Minibinder design against an archaeal prefoldin alpha subunit

The target is prefoldin subunit alpha from a Candidatus Woesearchaeota archaeon, and the sequence used may be just one domain of it. Prefoldin is a chaperone that holds unfolded proteins with long coiled-coil arms.

Target sequence: MAKKQEKNQAKEQSKETEEQKEQKLRQAYMELQMMGQQLKQLQQQIQQVDAQIEELSQTEAALNEIPKAETGSEMLAPLASGIFLKTKLEENKNVVLNVGGGTAVEKTIEETKKLVEDQKKEIVKVREQLAEQFENMSAQVQTMQLQMGE

The site lies along two helical stretches of the target, roughly E18 to Q47 and R127 to M148, and mixes hydrophobic side chains with polar and charged ones. The starting design is a helical minibinder of 92 residues, for which the prediction finds no reliable placement on the target.

Starting binder: RRLRRGRRRRRLRRLFRAFLEALLEIMRELAEALGLDEEEFEDFMEEIYRAANGNGSSDPEEQMEAFDEILEEFDELFDEMMEESRRRRRRR

Structure prediction before any mutation:
């Protein structure tokens, strides 16, 4: 009687251990899936930041070229999706900035270049933070891989 | 410029591979714990591997779309494995 009951208890404990292993694997799977979604979001944020940096770099290039152009030079102004208007450069020393709230101010090319450079510095800092998060996630995946091999 | 984009794409591809290998290993161990036979497991693994390797694009947007599709395939196969396990337990 006692040995038969001990054998049944050992069998039940072995079944519970197998169920605990299965539950642990389910949890690890769900955690990896959640990390995959975070990786997707992180890459999308990096793409957005890289696009902003590229736009600011193009703005810097344009600001460097405007003082070199003669007043009255023909320019193409974009209207929409590959459609352009022929225009003429009215002046080459100042630009008009939209500073929010429907307000526009006039600034020199040099003042505007400084503003663009400062904006670019801040966005580069954001990219550095995102790159650090990418490295942290890579380390987490490697750690989980090593733990599963044990 | 182009070198920086290439380095980022290689790092992303390496991370995808490590992540995929981790998921595949968990799925293998889970299939064993659930008592699924080797042929059913091999079919799951072959299908996932084919999907992962069939997207050899180096474009980050295409890589993320492929990665998202692979994650959905893992979810579908995971749900199927869990449902099959429940059916086998109810029969016994």
């Amino acid at each position: 009687m006692a040995k038969k009951q001990e054998k049944n208890q050992a069998k039940e404990q072995s079944k519970e251990t197998e169920e605990q292993k299965e539950q642990k694997l389910r949890q690890a799977y769900m955690e990896l899936q959640m990390m995959g979604q975070q990786l997707k979001q992180l890459q999308q944020q990096i793409q957005q930041v890289d696009a902003q940096i590229e736009e600011l770099s193009q703005t810097e290039a344009a600001l460097n070229e405007i003082p070199k152009a003669e007043t009255g030079s023909e320019m193409l102004a974009p209207l929409a999706s590959g459609i352009f208007l022929k225009t003429k450069l009215e002046e080459n020393k100042n630009v008009v900035l939209n500073v929010g709230g429907g307000t526009a101010v006039e600034k020199t090319i040099e003042e505007t270049k400084k503003l663009v450079e400062d904006q670019k510095k801040e966005i580069v800092k954001v990219r550095e933070q995102l790159a650090e998060q990418f490295e942290n996630m890579s380390a987490q995946v490697q750690t989980m891989q090593l733990q599963m091999g044990e | 410029r182009r070198l920086r984009r290439g380095r980022r794409r290689r790092r992303l591809r390496r991370l995808f591979r490590a992540f995929l290998e981790a998921l595949l290993e968990i799925m293998r161990e889970l299939a064993e714990a659930l008592g699924l036979d080797e042929e059913e497991f091999e079919d799951f693994m072959e299908e996932i591997y084919r999907a992962a390797n069939g997207n050899g694009s180096s474009d980050p947007e295409e890589q993320m779309e492929a990665f998202d599709e692979i994650l959905e395939e893992f979810d579908e196969l995971f749900d199927e494995m869990m449902e099959e396990s429940r059916r086998r337990r109810r029969r016994r």

Every structure here is a prediction, and all statements about binding are inferred from those models without any measurement. Each mutant is built on the running best, and all mutations are in the binder.

1. P60S, in helix 3 of the binder, is predicted to bind more weakly than the starting design. Serine frees a backbone position that proline holds rigid, but neither version docks convincingly. There are no dependable contacts to explain the difference, and comparisons between two such uncertain models deserve caution. The start remains the running best.

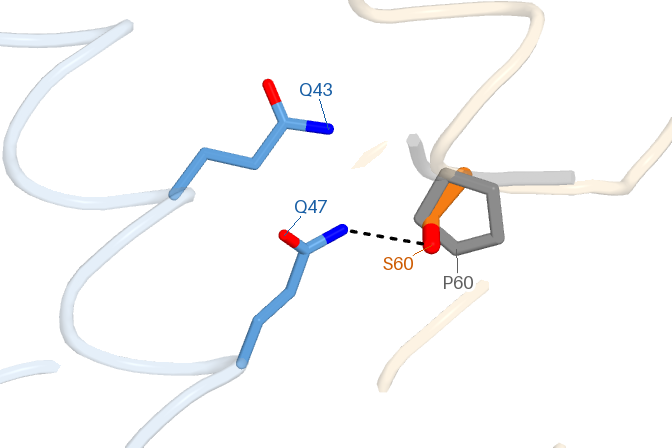
P60S is shown with target Q43 and Q47, with the old side chain gray, the new one orange and target residues blue, as in all the close-ups. Only one of the repeated predictions is pictured each time, with dashes for its possible hydrogen bonds; a bond that most other predictions lack is treated as absent in the text.

2. With L12V and I26E in helix 1, and E61Q and L71V in helix 3, computed binding goes down. Two leucines shrink to valine, which is less suited to helices, a hydrophobic isoleucine becomes an acid, and a glutamate loses its charge. The placement is still uncertain, so no contact points to a cause, and the set is dropped.

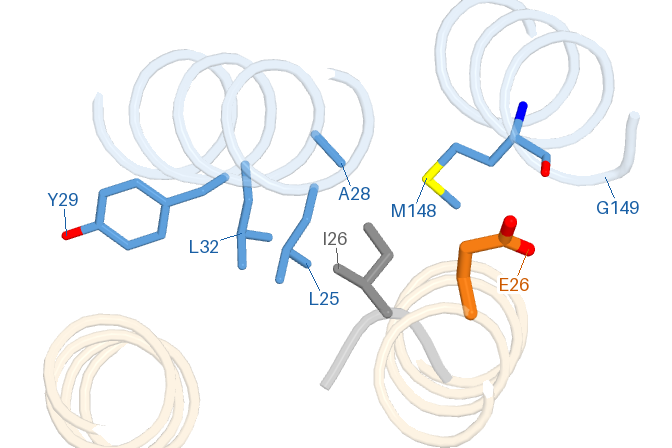
I26E is shown with target L25, A28, Y29, L32, M148 and G149.

3. L23V gives lower predicted affinity. This helix 1 position stays hydrophobic, but the side chain is shorter and branches next to the backbone. Lost reach or a less stable helix could matter, though without a trustworthy complex both are guesses. L23 stays.

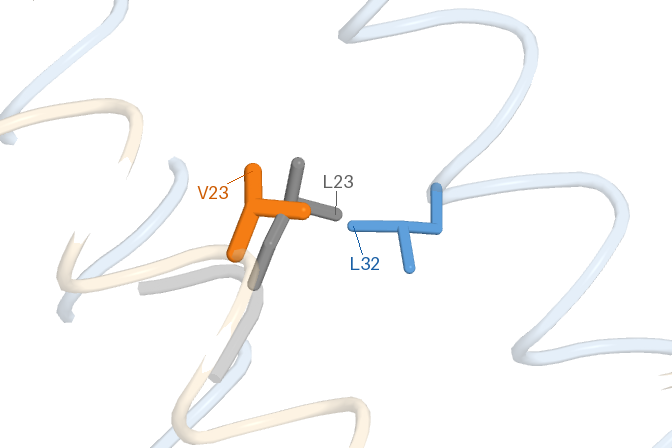
L23V is shown with target L32, the old binder laid onto the new pose.

4. For R11M, E61M, F74Q and F78T together, predicted binding is weaker. Methionines replace charged residues in helices 1 and 3, while two aromatic rings in helix 3 give way to polar groups. Hydrophobic surface moves around the binder, yet no convincing interface forms. The separate effects cannot be read, and none of the mutations is kept.

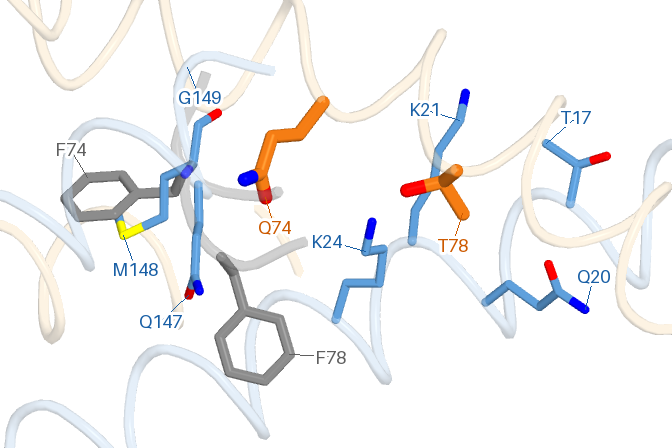
F78T and F74Q are shown with target T17, Q20, K21, K24, Q147, M148 and G149, the old binder laid onto the new pose.

5. F78L on its own is predicted to bind more weakly. Leucine preserves the hydrophobic character of this helix 3 position but lacks the broad, flat ring. The binder again has no settled position on the target, which leaves the decline unexplained. F78 is retained.

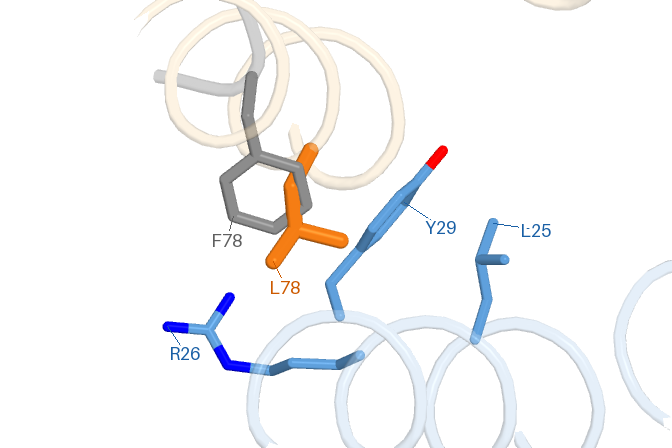
F78L is shown with target L25, R26 and Y29.

6. Combining L23F, L30P and A33V in helix 1 with L71H in helix 3 lowers predicted affinity. A proline inside a helix removes a backbone hydrogen bond and tends to cause a kink, so L30P is a reasonable suspect. It is not tested alone, however, and the docking is too uncertain to supply evidence. The running best is unchanged.

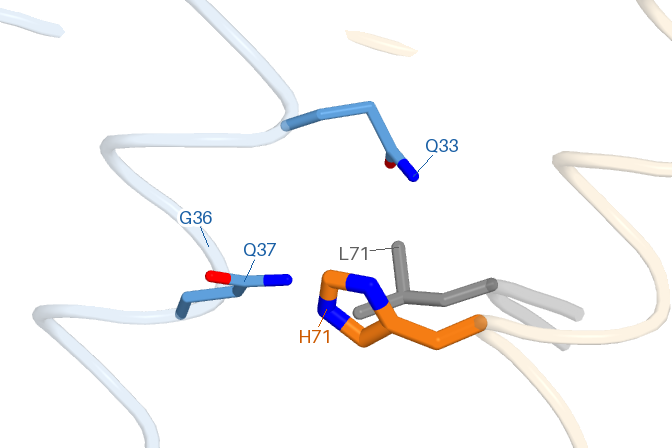
L71H is shown with target Q33, G36 and Q37.

7. When L30R is introduced, computed binding goes down. A hydrophobic side chain in helix 1 becomes long and positively charged, in a binder already rich in arginine. Neither form has a credible pose from which to draw a reason, and the start is still the running best.

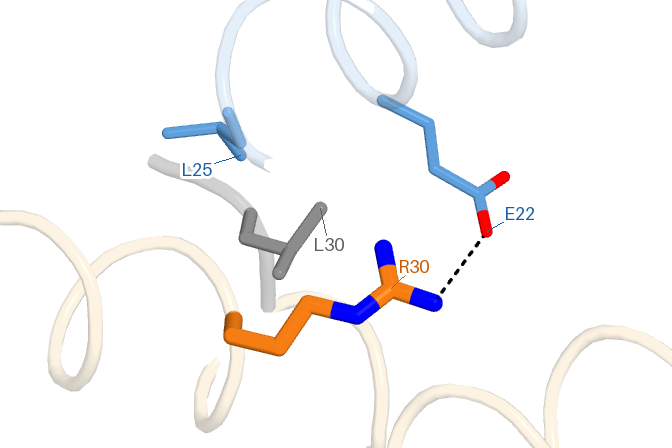
L30R is shown with target E22 and L25.

8. A22M is predicted to bind far more tightly. The binder now has a well-defined pose, with M22 of helix 1 nestled against target L32, M144, Q145 and M148. These residues come from both helical stretches of the site, so one side chain bridges the two. Methionine is long, flexible and hydrophobic, and it probably fills a space that the methyl group of alanine cannot reach. Helix 3 also lies against the target in this pose, with binder F78 on target R26 and Y29, and binder M64 on target K40 and Q43. Because the mutation is made alone, the gain belongs to it, and this mutant becomes the running best.

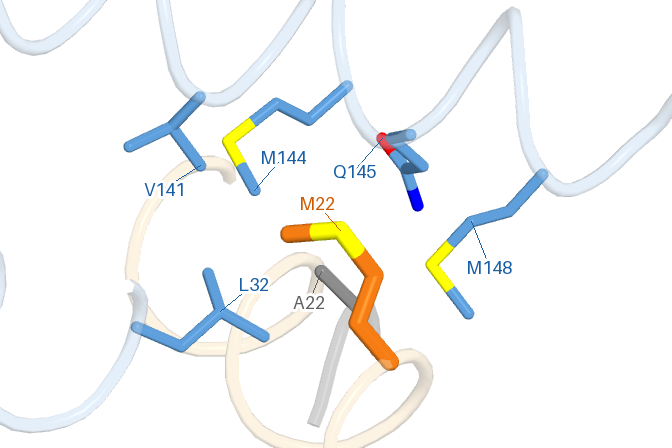
A22M is shown with target L32, V141, M144, Q145 and M148.

9. With R8W, M64H, L71H and F78V, predicted binding is much weaker. Several local changes look attractive. Binder R8 sits near the like charge of target R127, whereas W8 rests against target I46, L130, A131 and F134. H64 keeps the contacts with target K40 and Q43 and adds a hydrogen bond to Q43. H71 hydrogen bonds to target Y29 and Q33, though it gives up the contact L71 has with G36. Binder R5 also gains a salt bridge to target E54. Against this, V78 only grazes target R26 and leaves Y29, and binder A18, F19 and I26 lose contact with target Q145, V141 and L25, respectively. The likely reading is that new contacts near the start of helix 1 do not repay looser packing around the middle of the site. No single mutation can be blamed, and all are discarded.

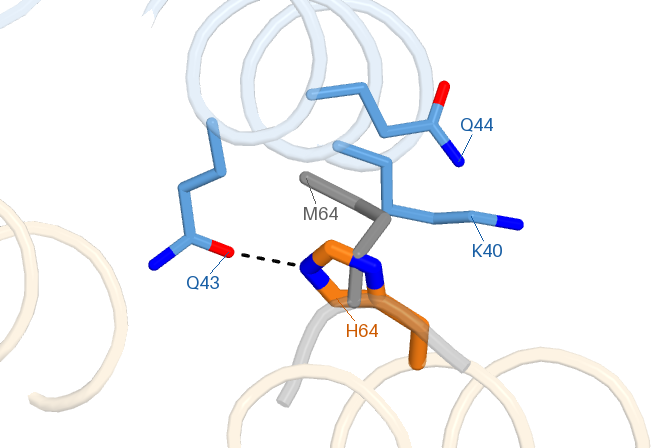
M64H is shown with target K40, Q43 and Q44, the old binder laid onto the new pose.

10. R8E, A18R, M22L and M64L leave predicted affinity about the same. E8 turns the repulsion from target R127 into a salt bridge, although it also lies near the like charge of target D50. L22 touches the same target residues as M22, which suggests that another flexible aliphatic side chain can serve there. R18 merely brushes target V141, Q142 and Q145, where A18 sits against Q145. L64 holds target K40 and Q43 and reaches Q44. Elsewhere, binder L12 gains target Q43 while binder E61 loses target Q47. Small gains and losses may cancel, and the A22M design remains the running best.

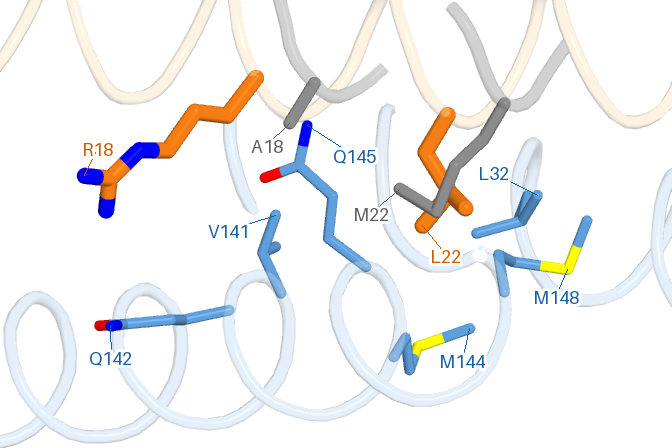
M22L and A18R are shown with target L32, V141, Q142, M144, Q145 and M148.

11. For R8K, E29N, M64R and F78V, computed binding goes down sharply. The binder no longer has a reliable pose, even though M22 is present. Judging from the running best, K8 would keep a positive charge near target R127, and R64 would bring another next to target K40. N29 shortens a side chain that lies on target L25, and V78 removes the ring that covers target R26 and Y29. F78V also appears in mutant 9, so it is a suspect in both losses, but it is never isolated. Nothing is carried forward.

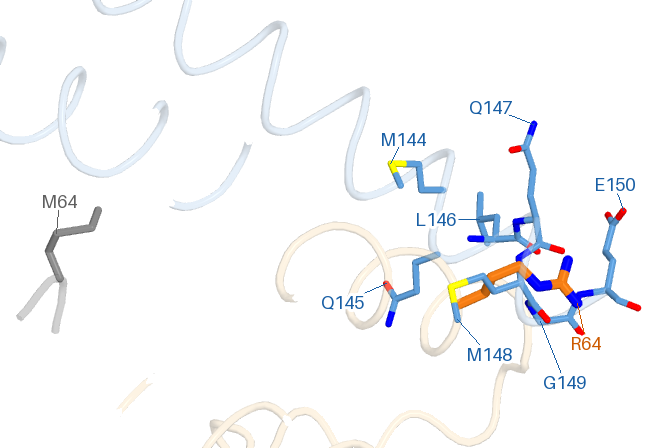
M64R is shown with target M144 through E150, the mutant laid onto the earlier design's pose.

12. The mutant carrying R8E, L15T, F19L and M27L, all in helix 1, is predicted to bind more tightly. E8 again forms a salt bridge with target R127. T15 gives up the contact L15 has with target F134, but stays against S138 and V141 and adds a hydrogen bond to S138. Threonine suits this mixed patch, offering a hydroxyl to the serine and a methyl to the valine. L19 keeps only target L32, where F19 also reaches M35, G36, L39 and V141, and L27 rests on target Y29 just as M27 does. Nearby, binder L12 and F16 gain target Q43 and L39, so the smaller side chains may let the helix settle differently. There are costs too: binder R4 comes near target R127, and binder L30, A33 and L71 lose packing against target R26, E22 and Q33, respectively. Since R8E also occurs in a mutant with no net gain, the salt bridge cannot simply take the credit. All four mutations enter the new running best.

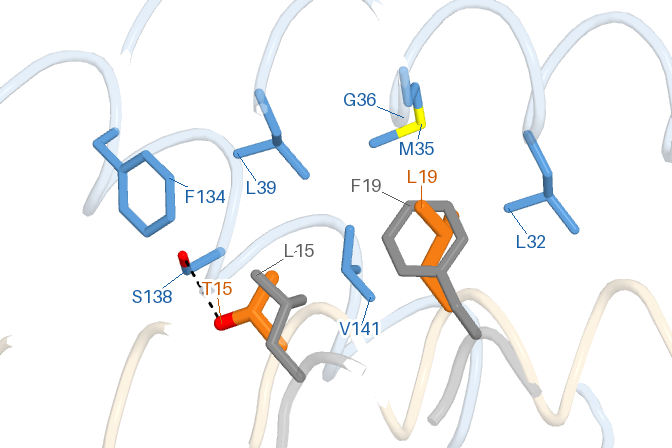
L15T and F19L are shown with target L32, M35, G36, L39, F134, S138 and V141.

13. Predicted affinity is far lower with T15Q, M22F, I26F and S85A. The well-defined pose disappears. In the running best, M22 fits among target L32, V141, M144, Q145 and M148, and I26 lies one helical turn away against target L25, A28 and Y29. Two rigid rings may be too bulky for these neighboring spaces. The mutant also replaces the short hydroxyl side chain that bonds to target S138, and S85A, in helix 3, removes the one that bonds to target E22. Any of these could contribute, and the set is rejected.

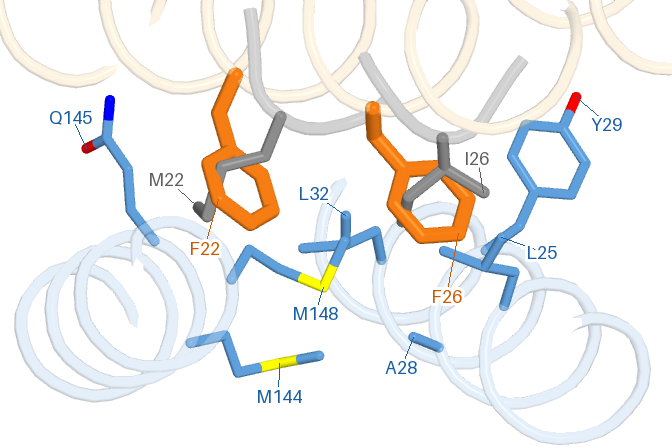
M22F and I26F are shown with target L25, A28, Y29, L32, M144, Q145 and M148.

14. L19Y, P60M, E61D and L71A produce little change in computed binding. Y19 keeps target L32 and adds G36. D61 forms a hydrogen bond to target Q47, which P60 and E61 only skim, while M60 makes no lasting contact. A71 loses the backbone hydrogen bond to target Q33 and the contact with G36, and just brushes Y29. Binder L23 also leaves target Q33, and binder M64 leaves target K40. Either these positions are forgiving or the effects offset each other. The running best stays as it is.

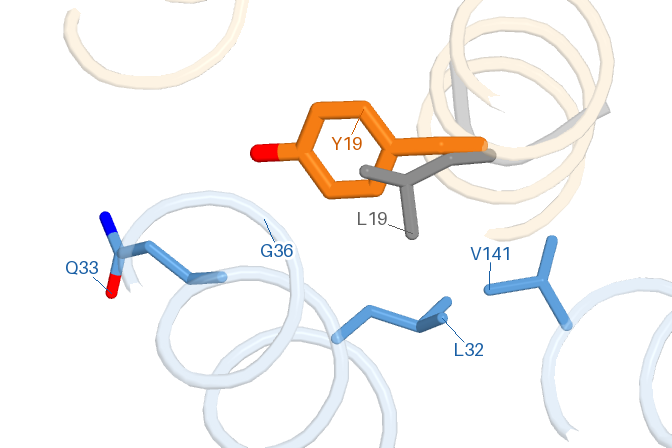
L19Y is shown with target L32, Q33, G36 and V141.

15. R92Q leaves predicted binding essentially unchanged. This is the binder's last residue, in a loop beyond helix 3, and neither arginine nor glutamine holds a persistent contact with the target. Removing a charge outside the interface would be expected to matter little, and the mutation is not adopted.

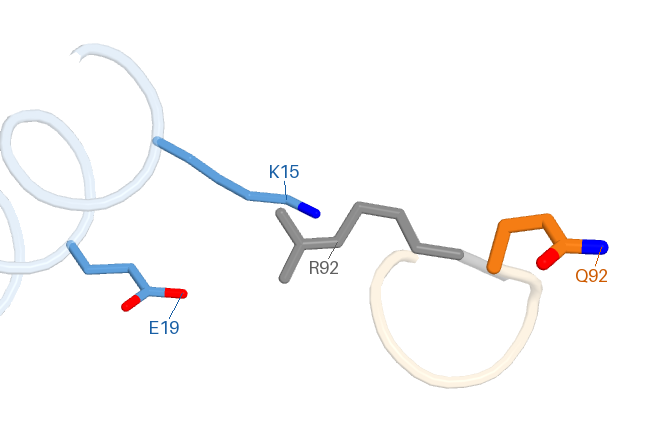
R92Q is shown with target K15 and E19.

The best design overall is mutant 12, which carries R8E, L15T, F19L, A22M and M27L. Its predicted binding is far stronger than that of the start, and its interface is modelled with confidence.

Final binder: RRLRRGRERRRLRRTFRALLEMLLEILRELAEALGLDEEEFEDFMEEIYRAANGNGSSDPEEQMEAFDEILEEFDELFDEMMEESRRRRRRR

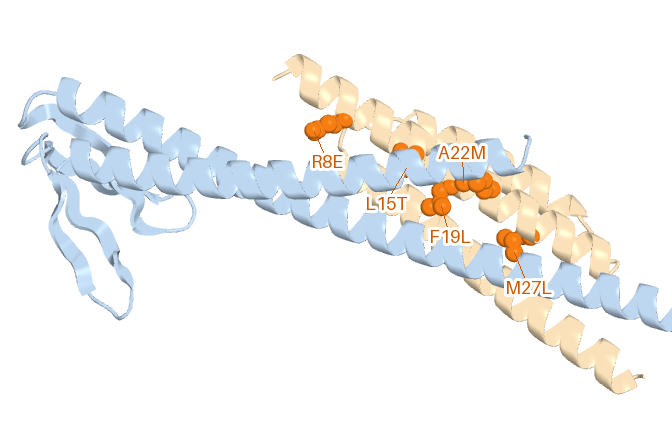
The whole final complex is shown with the target pale blue, the binder pale orange and the side chains that differ from the start as orange spheres.

The predictions favor a binder that lays a hydrophobic helix face across both stretches of the site. The clearest need is a long, flexible, nonpolar side chain at binder position 22, reaching target L32, V141, M144, Q145 and M148. Methionine is the best supported choice, and leucine appears tolerated. Binder L19, L23, I26, L27 and L30 extend this surface over target L25, A28, Y29 and L32, while binder L12 and F16 cover target F134 and L39. Position 19 appears to accept either leucine or an aromatic ring.

Toward the start of helix 1, the favored design matches the target's polar groups, with E8 against target R127, R11 against target E135 and T15 against target S138. Helix 3 supplies a second row of contacts: F78 lies on target R26, Y29 and M30, D75 hydrogen bonds to target Y29 and Q33, D68 pairs with target K40, and S85 bonds to target E22. None of these polar pairings is tested alone.

The models argue against alanine at binder position 22. More tentatively, since the evidence comes from combined mutations, they disfavor aromatic rings at both 22 and 26, shrinking F78 to valine, and placing positive charge beside target K40 or R127. They also suggest that added contacts at the edge of the site are a poor trade for close packing around target Y29, L32 and V141.